Researcher: The target is a pyridoxamine 5'-phosphate oxidase N-terminal domain-containing protein: MLAEEMTTPARIPDQLLDLFQEPALGHVSYLNGKGQIVTFPMWVDFDGEHVLTSSPVGSRKGKRLREGAQVSVSIVSPKNPWHWVSISGHVVDVKPDENLAFIDRMAQRYMGTAYQRRTPREIFTIAIDRVSPTQSWG

The starting design is a minibinder of 67 residues: SKEEFEAASEGFEALFDFLSSKTDNKDMKRDLENAREHFLKDAKNATQVIHMMVPLFDAAEYYELED

Predicted starting complex, target first:
């Protein structure tokens, strides 16, 4: 084991996990079909290991967010702009949102209602490769 | 606060108007209108309004509205 390779573990510091529990918009970046970096505000979740997000089947981001695709996620607390996390990762799984259960759970968290548009969606599972910062500023 | 809610609501309407002006697609217009009806019916505070913009962003991306 090379110490330098093991000095930056790819996990979210405990002090920043509330960014997923205090629902805040995730700013998700990926490479589009032209090779340009694009960023969209999205709802994001964390299951203790992976970052999760969703989009409709047939969406542009769904065409790019296939297994192996590099992704960046930035979340800033709406109450404290010094409380934030930046995550670099890659997609490890894409699956249907069965009965729209995932998006309904996210909509309940963020809007207090079920999600209105009832068209097929996918869930993207993102493995975490790097995290910044390693501790909260405030 | 009432002032924060009104400001967020103006932001929602501005985004809605912008996206509606950029498309002739009837399905996109319908999806945008449905999101707006939900906002009008159920929004009670600024935080909810901000998050109710997410369906507008989803529609913009789904229908490939780039410019």

What does the site look like?

Modeller: The binder's third helix runs from a hydrophobic patch around target Leu25, Trp43 and Met111 to a basic stretch at target Arg60 and Lys61, where the binder's tail also lies. Its second helix meets target Met111, Thr113 and Arg117. All structures and binding effects discussed here are computed, not measured.

Researcher: Does A59I make this a better binder?

Modeller: Yes, it is predicted to. Binder Ala59, in the third helix, has no lasting contact with the target, whereas isoleucine reaches target Arg117. Arginine has a hydrocarbon stem, which plausibly suits the larger nonpolar side chain. Binder Phe39 also replaces His38 against target Met111 and Thr113. This mutant becomes the current lead.

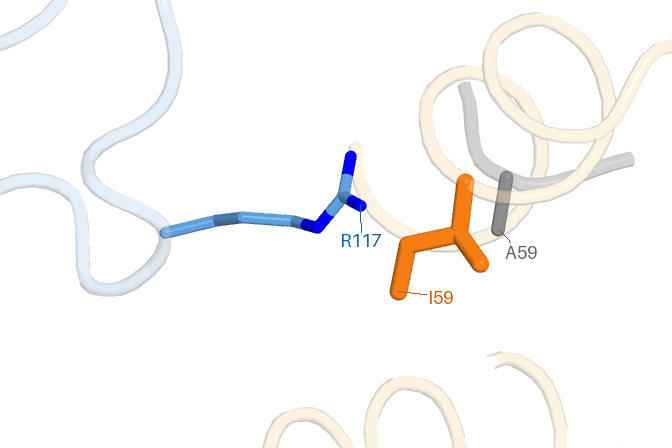
A59I beside target Arg117, with the old side chain gray, the new one orange and the target's residues blue. Throughout, dashed lines are the polar contacts of just the one model drawn; the text counts only contacts that most of the models share.

Researcher: Does E64G sacrifice binding strength?

Modeller: No, predicted strength improves, and the mutation is kept. Binder Glu64, just past the third helix, rests against target Arg60 and pairs with target Lys63. Glycine loses that salt bridge and only grazes Arg60, so its own contacts don't explain the gain. Its backbone freedom may help the tail turn.

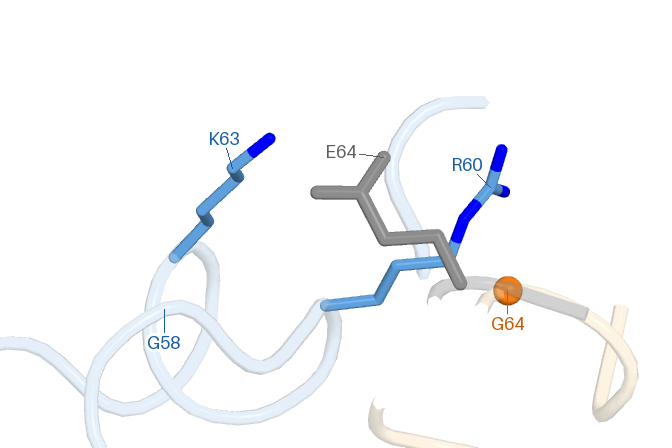
E64G with target Gly58, Arg60 and Lys63.

Researcher: Does the E61N mutant lose affinity for the target?

Modeller: No, it gains predicted affinity and becomes the current lead. Near the end of the binder's third helix, asparagine gives up glutamate's salt bridge to target Lys61 but still hydrogen-bonds to the backbone of target Arg60 and Lys61. It adds a hydrogen bond to target Tyr30 and contact with target Phe40, while binder Asp58 takes over the salt bridge. A short, neutral amide seems to fit better.

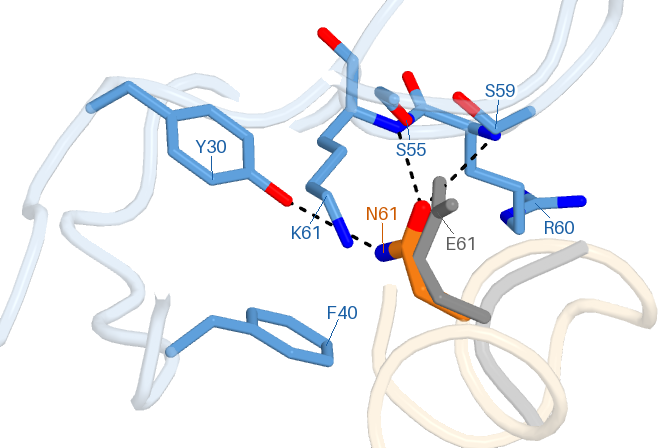
E61N with target Tyr30, Phe40, Arg60 and Lys61.

Researcher: Does Y63K make it a better binder?

Modeller: No, a far worse one by prediction, so tyrosine stays. Binder Tyr63, at the end of the third helix, only brushes target Arg117, yet the lysine mutant cannot be placed reliably on the target. So slight a contact doesn't explain this, though a positive charge near arginine may be unfavorable.

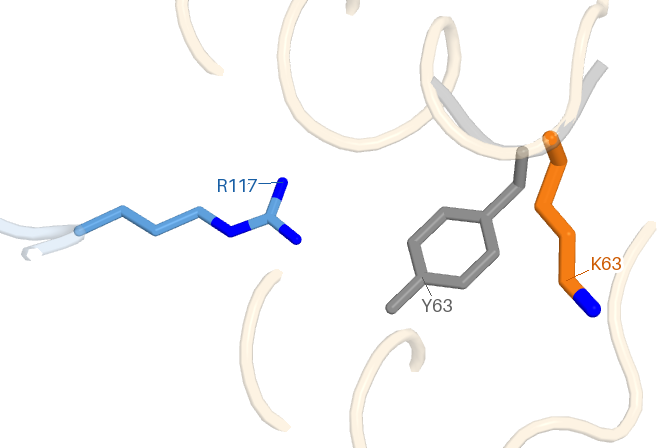
Y63K with target Arg117.

Researcher: Does N61Q sacrifice binding strength?

Modeller: Yes, modelled strength falls, and asparagine stays. Glutamine holds a hydrogen bond to the backbone of target Lys61 but loses asparagine's contacts with target Tyr30, Phe40 and Arg60. Binder Asp58 also loses its salt bridge to target Lys61. The amide group is the same, so the extra length is the likely problem.

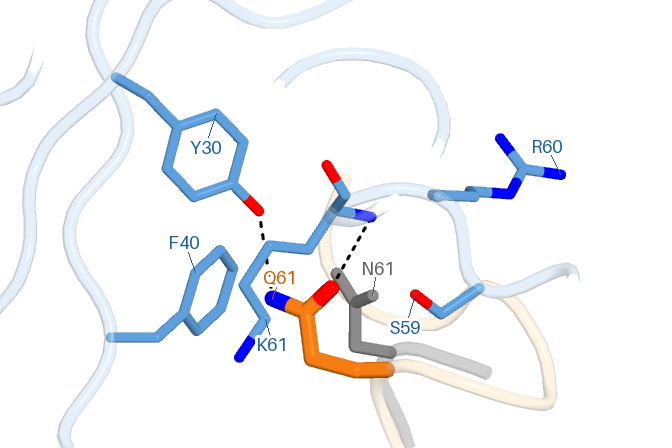
N61Q with target Tyr30, Phe40, Arg60 and Lys61.

Researcher: Does the I59L mutant lose affinity?

Modeller: Yes, much of the predicted affinity is lost, so the current lead keeps Ile59. Both side chains lie against target Arg117, but with leucine, binder His51 loses its hydrogen bonds to target Pro23 and Trp43. The different branching may shift how the whole helix sits.

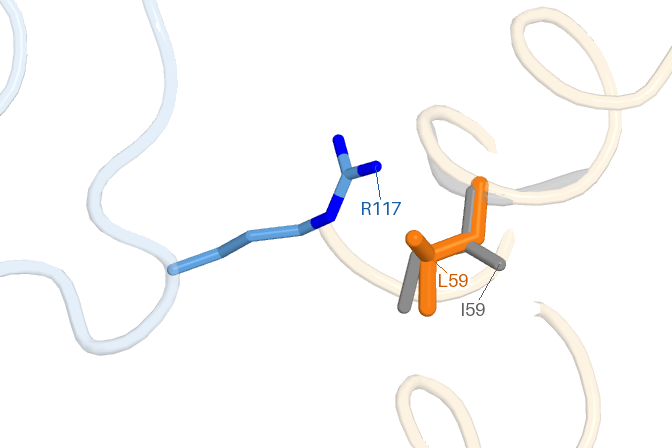
I59L with target Arg117.

Researcher: Does H51V make for a better binder?

Modeller: No, it is predicted to be far worse and is dropped. Binder His51, early in the third helix, nestles among target Pro23, Leu25, Trp43 and Tyr110, hydrogen-bonding to Trp43 and the Pro23 backbone. The valine mutant has no dependable bound structure. Its short, branched side chain probably cannot fill the ring's space.

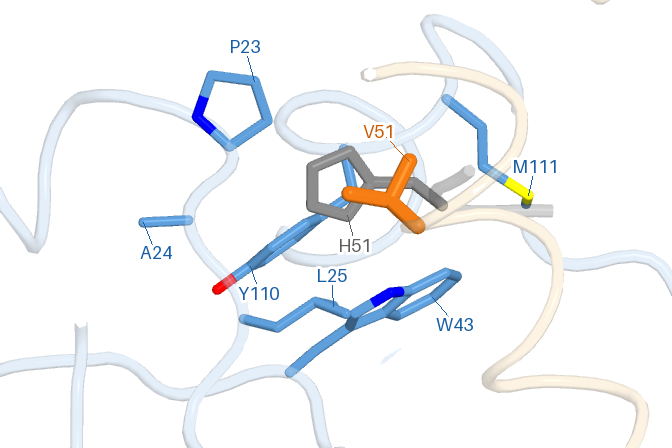
H51V with target Pro23, Leu25, Trp43 and Tyr110.

Researcher: Does P55A cost binding strength?

Modeller: Yes, computed strength drops sharply, and proline stays. Binder Pro55 sits against target Trp43, Met111 and Tyr115, and with alanine the binder's placement becomes uncertain. Alanine usually suits a helix better, but here the proline ring may supply a shape, or a bend, that matches the target.

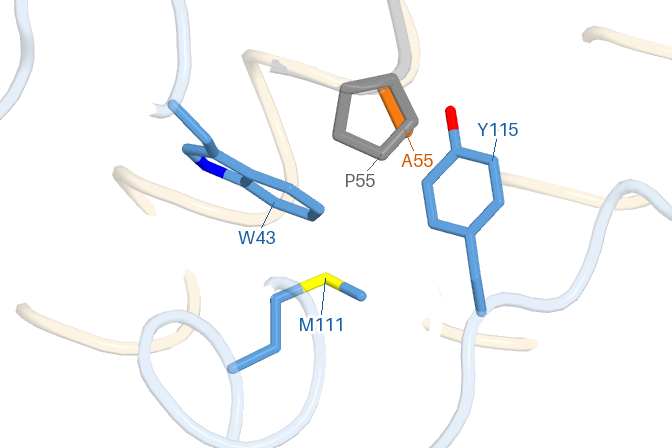
P55A with target Trp43, Met111 and Tyr115.

Researcher: Does the D67P mutant lose affinity for the target?

Modeller: Yes, affinity is predicted to fall, so the current lead stands. Asp67, the binder's terminal residue, forms a salt bridge with target Arg60. Proline lies against target Phe40 instead, and binder Glu66 moves from Phe40 to target Tyr30 and Arg60. The rearranged tail apparently fails to repay the lost charge pair.

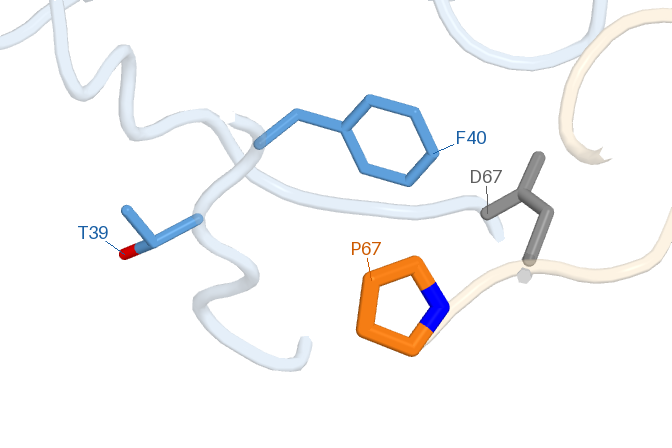
D67P with target Thr39 and Phe40, the old binder laid onto the new pose.

Researcher: Does V54I make this a better binder?

Modeller: No, it's about the same in the predictions, and valine stays. Binder Val54, in the third helix, touches target Trp43. Isoleucine also reaches target Leu25 and Pro41, while binder Asn61 loses touch with target Phe40. There seems to be room for another carbon, but no net reward.

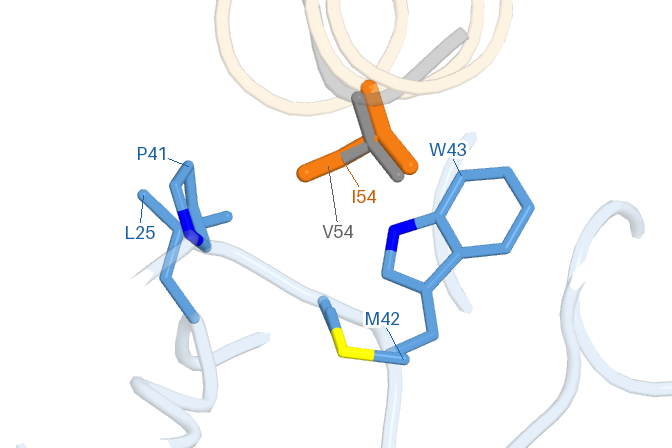
V54I with target Leu25, Pro41, Met42 and Trp43.

Researcher: Does Y62L sacrifice binding strength?

Modeller: No, predicted strength is roughly preserved, though the mutation isn't carried forward. Binder Tyr62, late in the third helix, covers target Pro56, Gly58 and Ser59 and reaches target Arg117. Leucine keeps all but Arg117, suggesting that covering this target loop matters more than having an aromatic ring or hydroxyl.

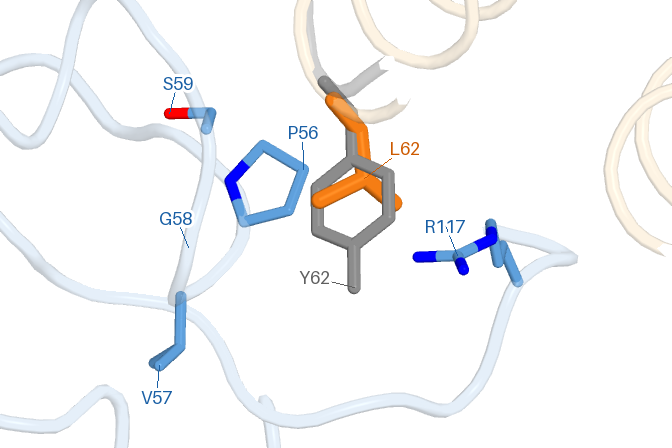
Y62L with target Pro56, Gly58, Ser59 and Arg117.

Researcher: Does the G64S mutant lose affinity?

Modeller: Yes, the predicted loss is large, and glycine stays. Serine makes fuller contact with target Arg60 than glycine does, but binder Asn61 no longer rests against target Phe40 and Arg60. With glutamate and serine both behind glycine, this position probably needs a backbone shape or close approach that a side chain hinders.

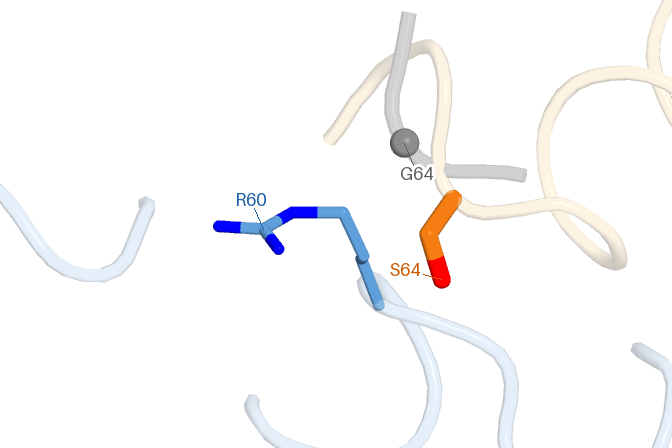
G64S with target Arg60.

Researcher: Does E66I make it a better binder?

Modeller: Yes, it is expected to, and this mutant becomes the current lead. In the binder's tail, both glutamate and isoleucine lie against target Phe40. A nonpolar side chain is likely a better partner for that ring than a carboxylate, which prefers water. The second helix's contacts also shift, so the effect may not be purely local.

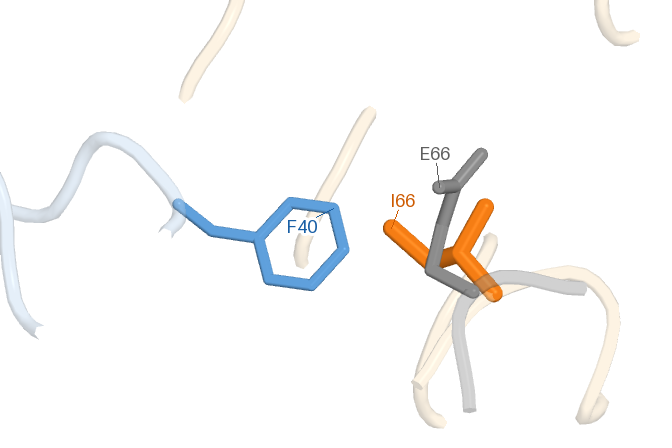
E66I with target Phe40.

Researcher: Does V54L sacrifice binding strength?

Modeller: Yes, a great deal by prediction, so valine stays. In the current lead, Val54 touches target Met42 and Trp43. Leucine meets target Leu25, Pro41 and Trp43, just as the tolerated isoleucine does, so those contacts don't explain the drop. Valine and isoleucine both branch next to the backbone, which may be the shape this spot needs.

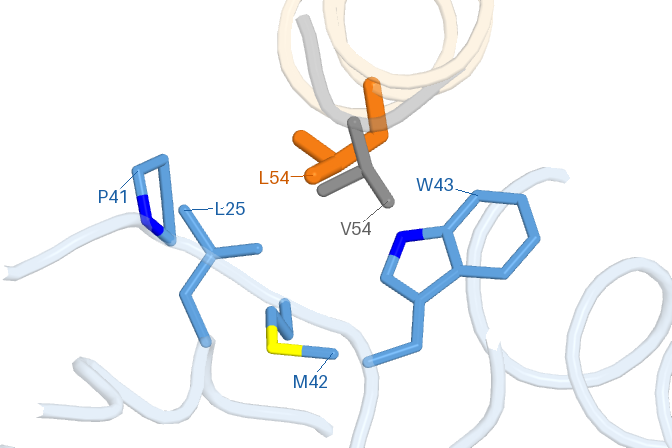
V54L with target Leu25, Pro41, Met42 and Trp43.

Researcher: Does the H51F mutant lose affinity for the target?

Modeller: No, modelled affinity is about the same, and the current lead keeps histidine. Phenylalanine loses the hydrogen bond to target Pro23 but still fits among target Pro23, Ala24, Leu25 and Tyr110, and its backbone hydrogen-bonds to target Trp43. Set beside valine, this suggests that a flat ring matters more than histidine's polarity.

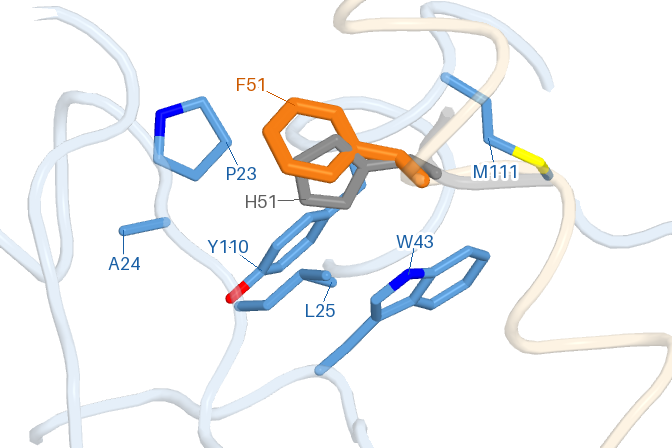
H51F with target Pro23, Ala24, Leu25, Trp43 and Tyr110.

Researcher: Does F57L make this a better binder?

Modeller: Yes, the prediction improves, and the mutation joins the current lead. Both side chains reach from the third helix to target Pro41. With leucine, binder Asp42 gains contact with target Thr113, and binder His51 hydrogen-bonds to the backbone of target Tyr110, although binder Phe39 loses its contacts. The smaller side chain may let the helix settle more comfortably.

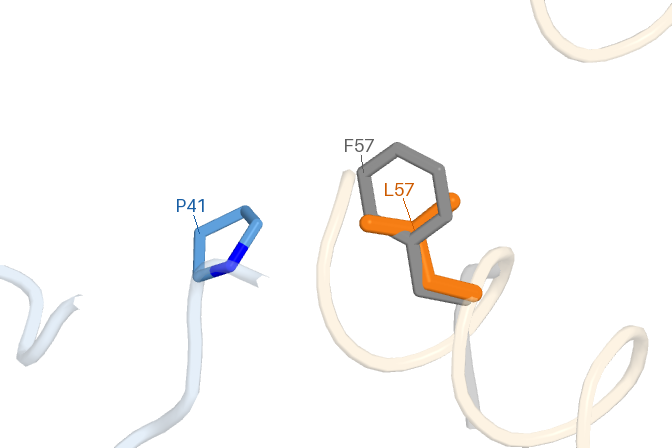
F57L with target Pro41.

Researcher: Does I66S cost binding strength?

Modeller: Yes, computed strength falls steeply, so isoleucine stays. Binder Ile66 rests on target Phe40, whereas serine only skims that ring and target Arg60. Binder His51 loses contacts too. Serine and glutamate both trail isoleucine, which supports a need for nonpolar bulk here.

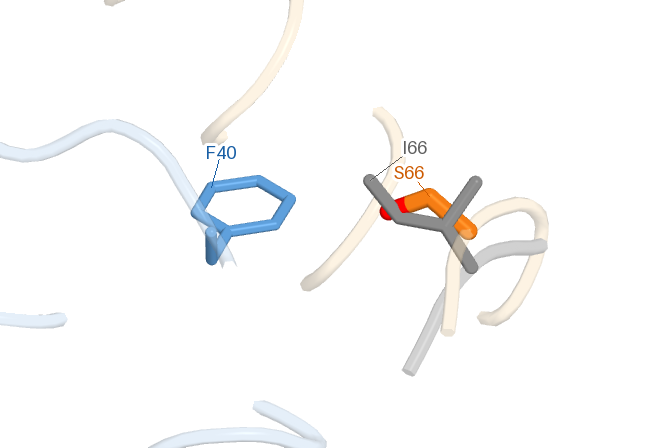
I66S with target Phe40.

Researcher: Does the N61E mutant lose affinity?

Modeller: Yes, predicted affinity is far lower, and asparagine stays. Glutamate keeps the hydrogen bonds to the backbone of target Arg60 and Lys61, adding a salt bridge to Lys61 and contact with target Phe40. But binder His51 loses hydrogen bonds to target Trp43 and Tyr110. As with glutamine, the longer side chain may disturb the fit, and a charge pair doesn't appear to compensate.

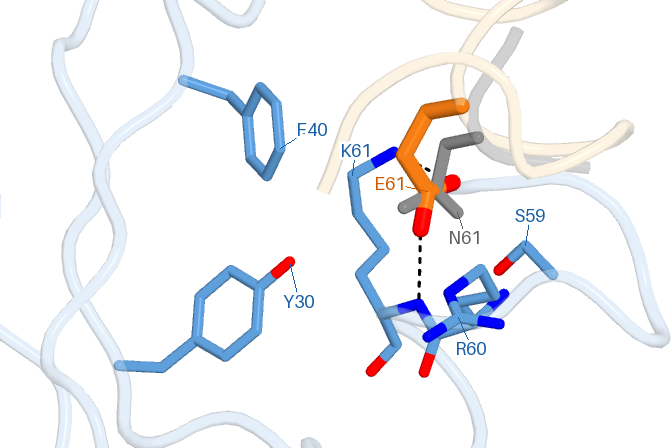
N61E with target Tyr30, Phe40, Arg60 and Lys61.

Researcher: Which design ranks best overall?

Modeller: The one combining F57L, A59I, E61N, E64G and E66I. It is predicted to bind far better than the start, with a confidently modelled interface. Its sequence is: SKEEFEAASEGFEALFDFLSSKTDNKDMKRDLENAREHFLKDAKNATQVIHMMVPLLDIANYYGLID

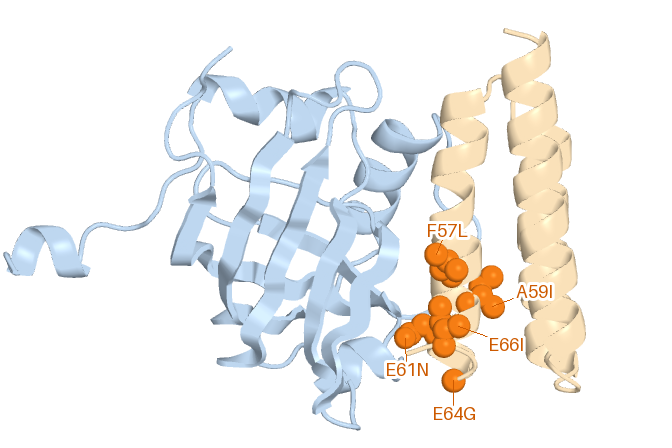
The whole final complex, with the target pale blue, the binder pale orange and the side chains that differ from the start as orange spheres.

Researcher: What does this target want from a binder?

Modeller: The predictions favor a closely fitted third helix. At the hydrophobic patch around target Leu25 and Trp43, that means a ring at binder position 51, valine or isoleucine at 54, and proline at 55. Further along, they favor binder Leu57 against target Pro41, binder Ile59 against target Arg117, and tyrosine or leucine at binder position 62 over the target's Pro56 loop.

At the basic end, they favor the binder's short Asn61 bonding to the backbone of target Arg60 and Lys61, with binder Asp58 pairing with target Lys61 and Arg121. The binder's tail does best with Gly64, with Ile66 on target Phe40, and with Asp67 paired to target Arg60.

In the binder, they argue against valine at 51, alanine at 55, leucine at 54 or 59, longer side chains at 61, lysine at 63, a side chain at 64, polar residues at 66 and proline at 67. Side-chain shape seems to count for more in predicted binding than simply adding contacts or salt bridges.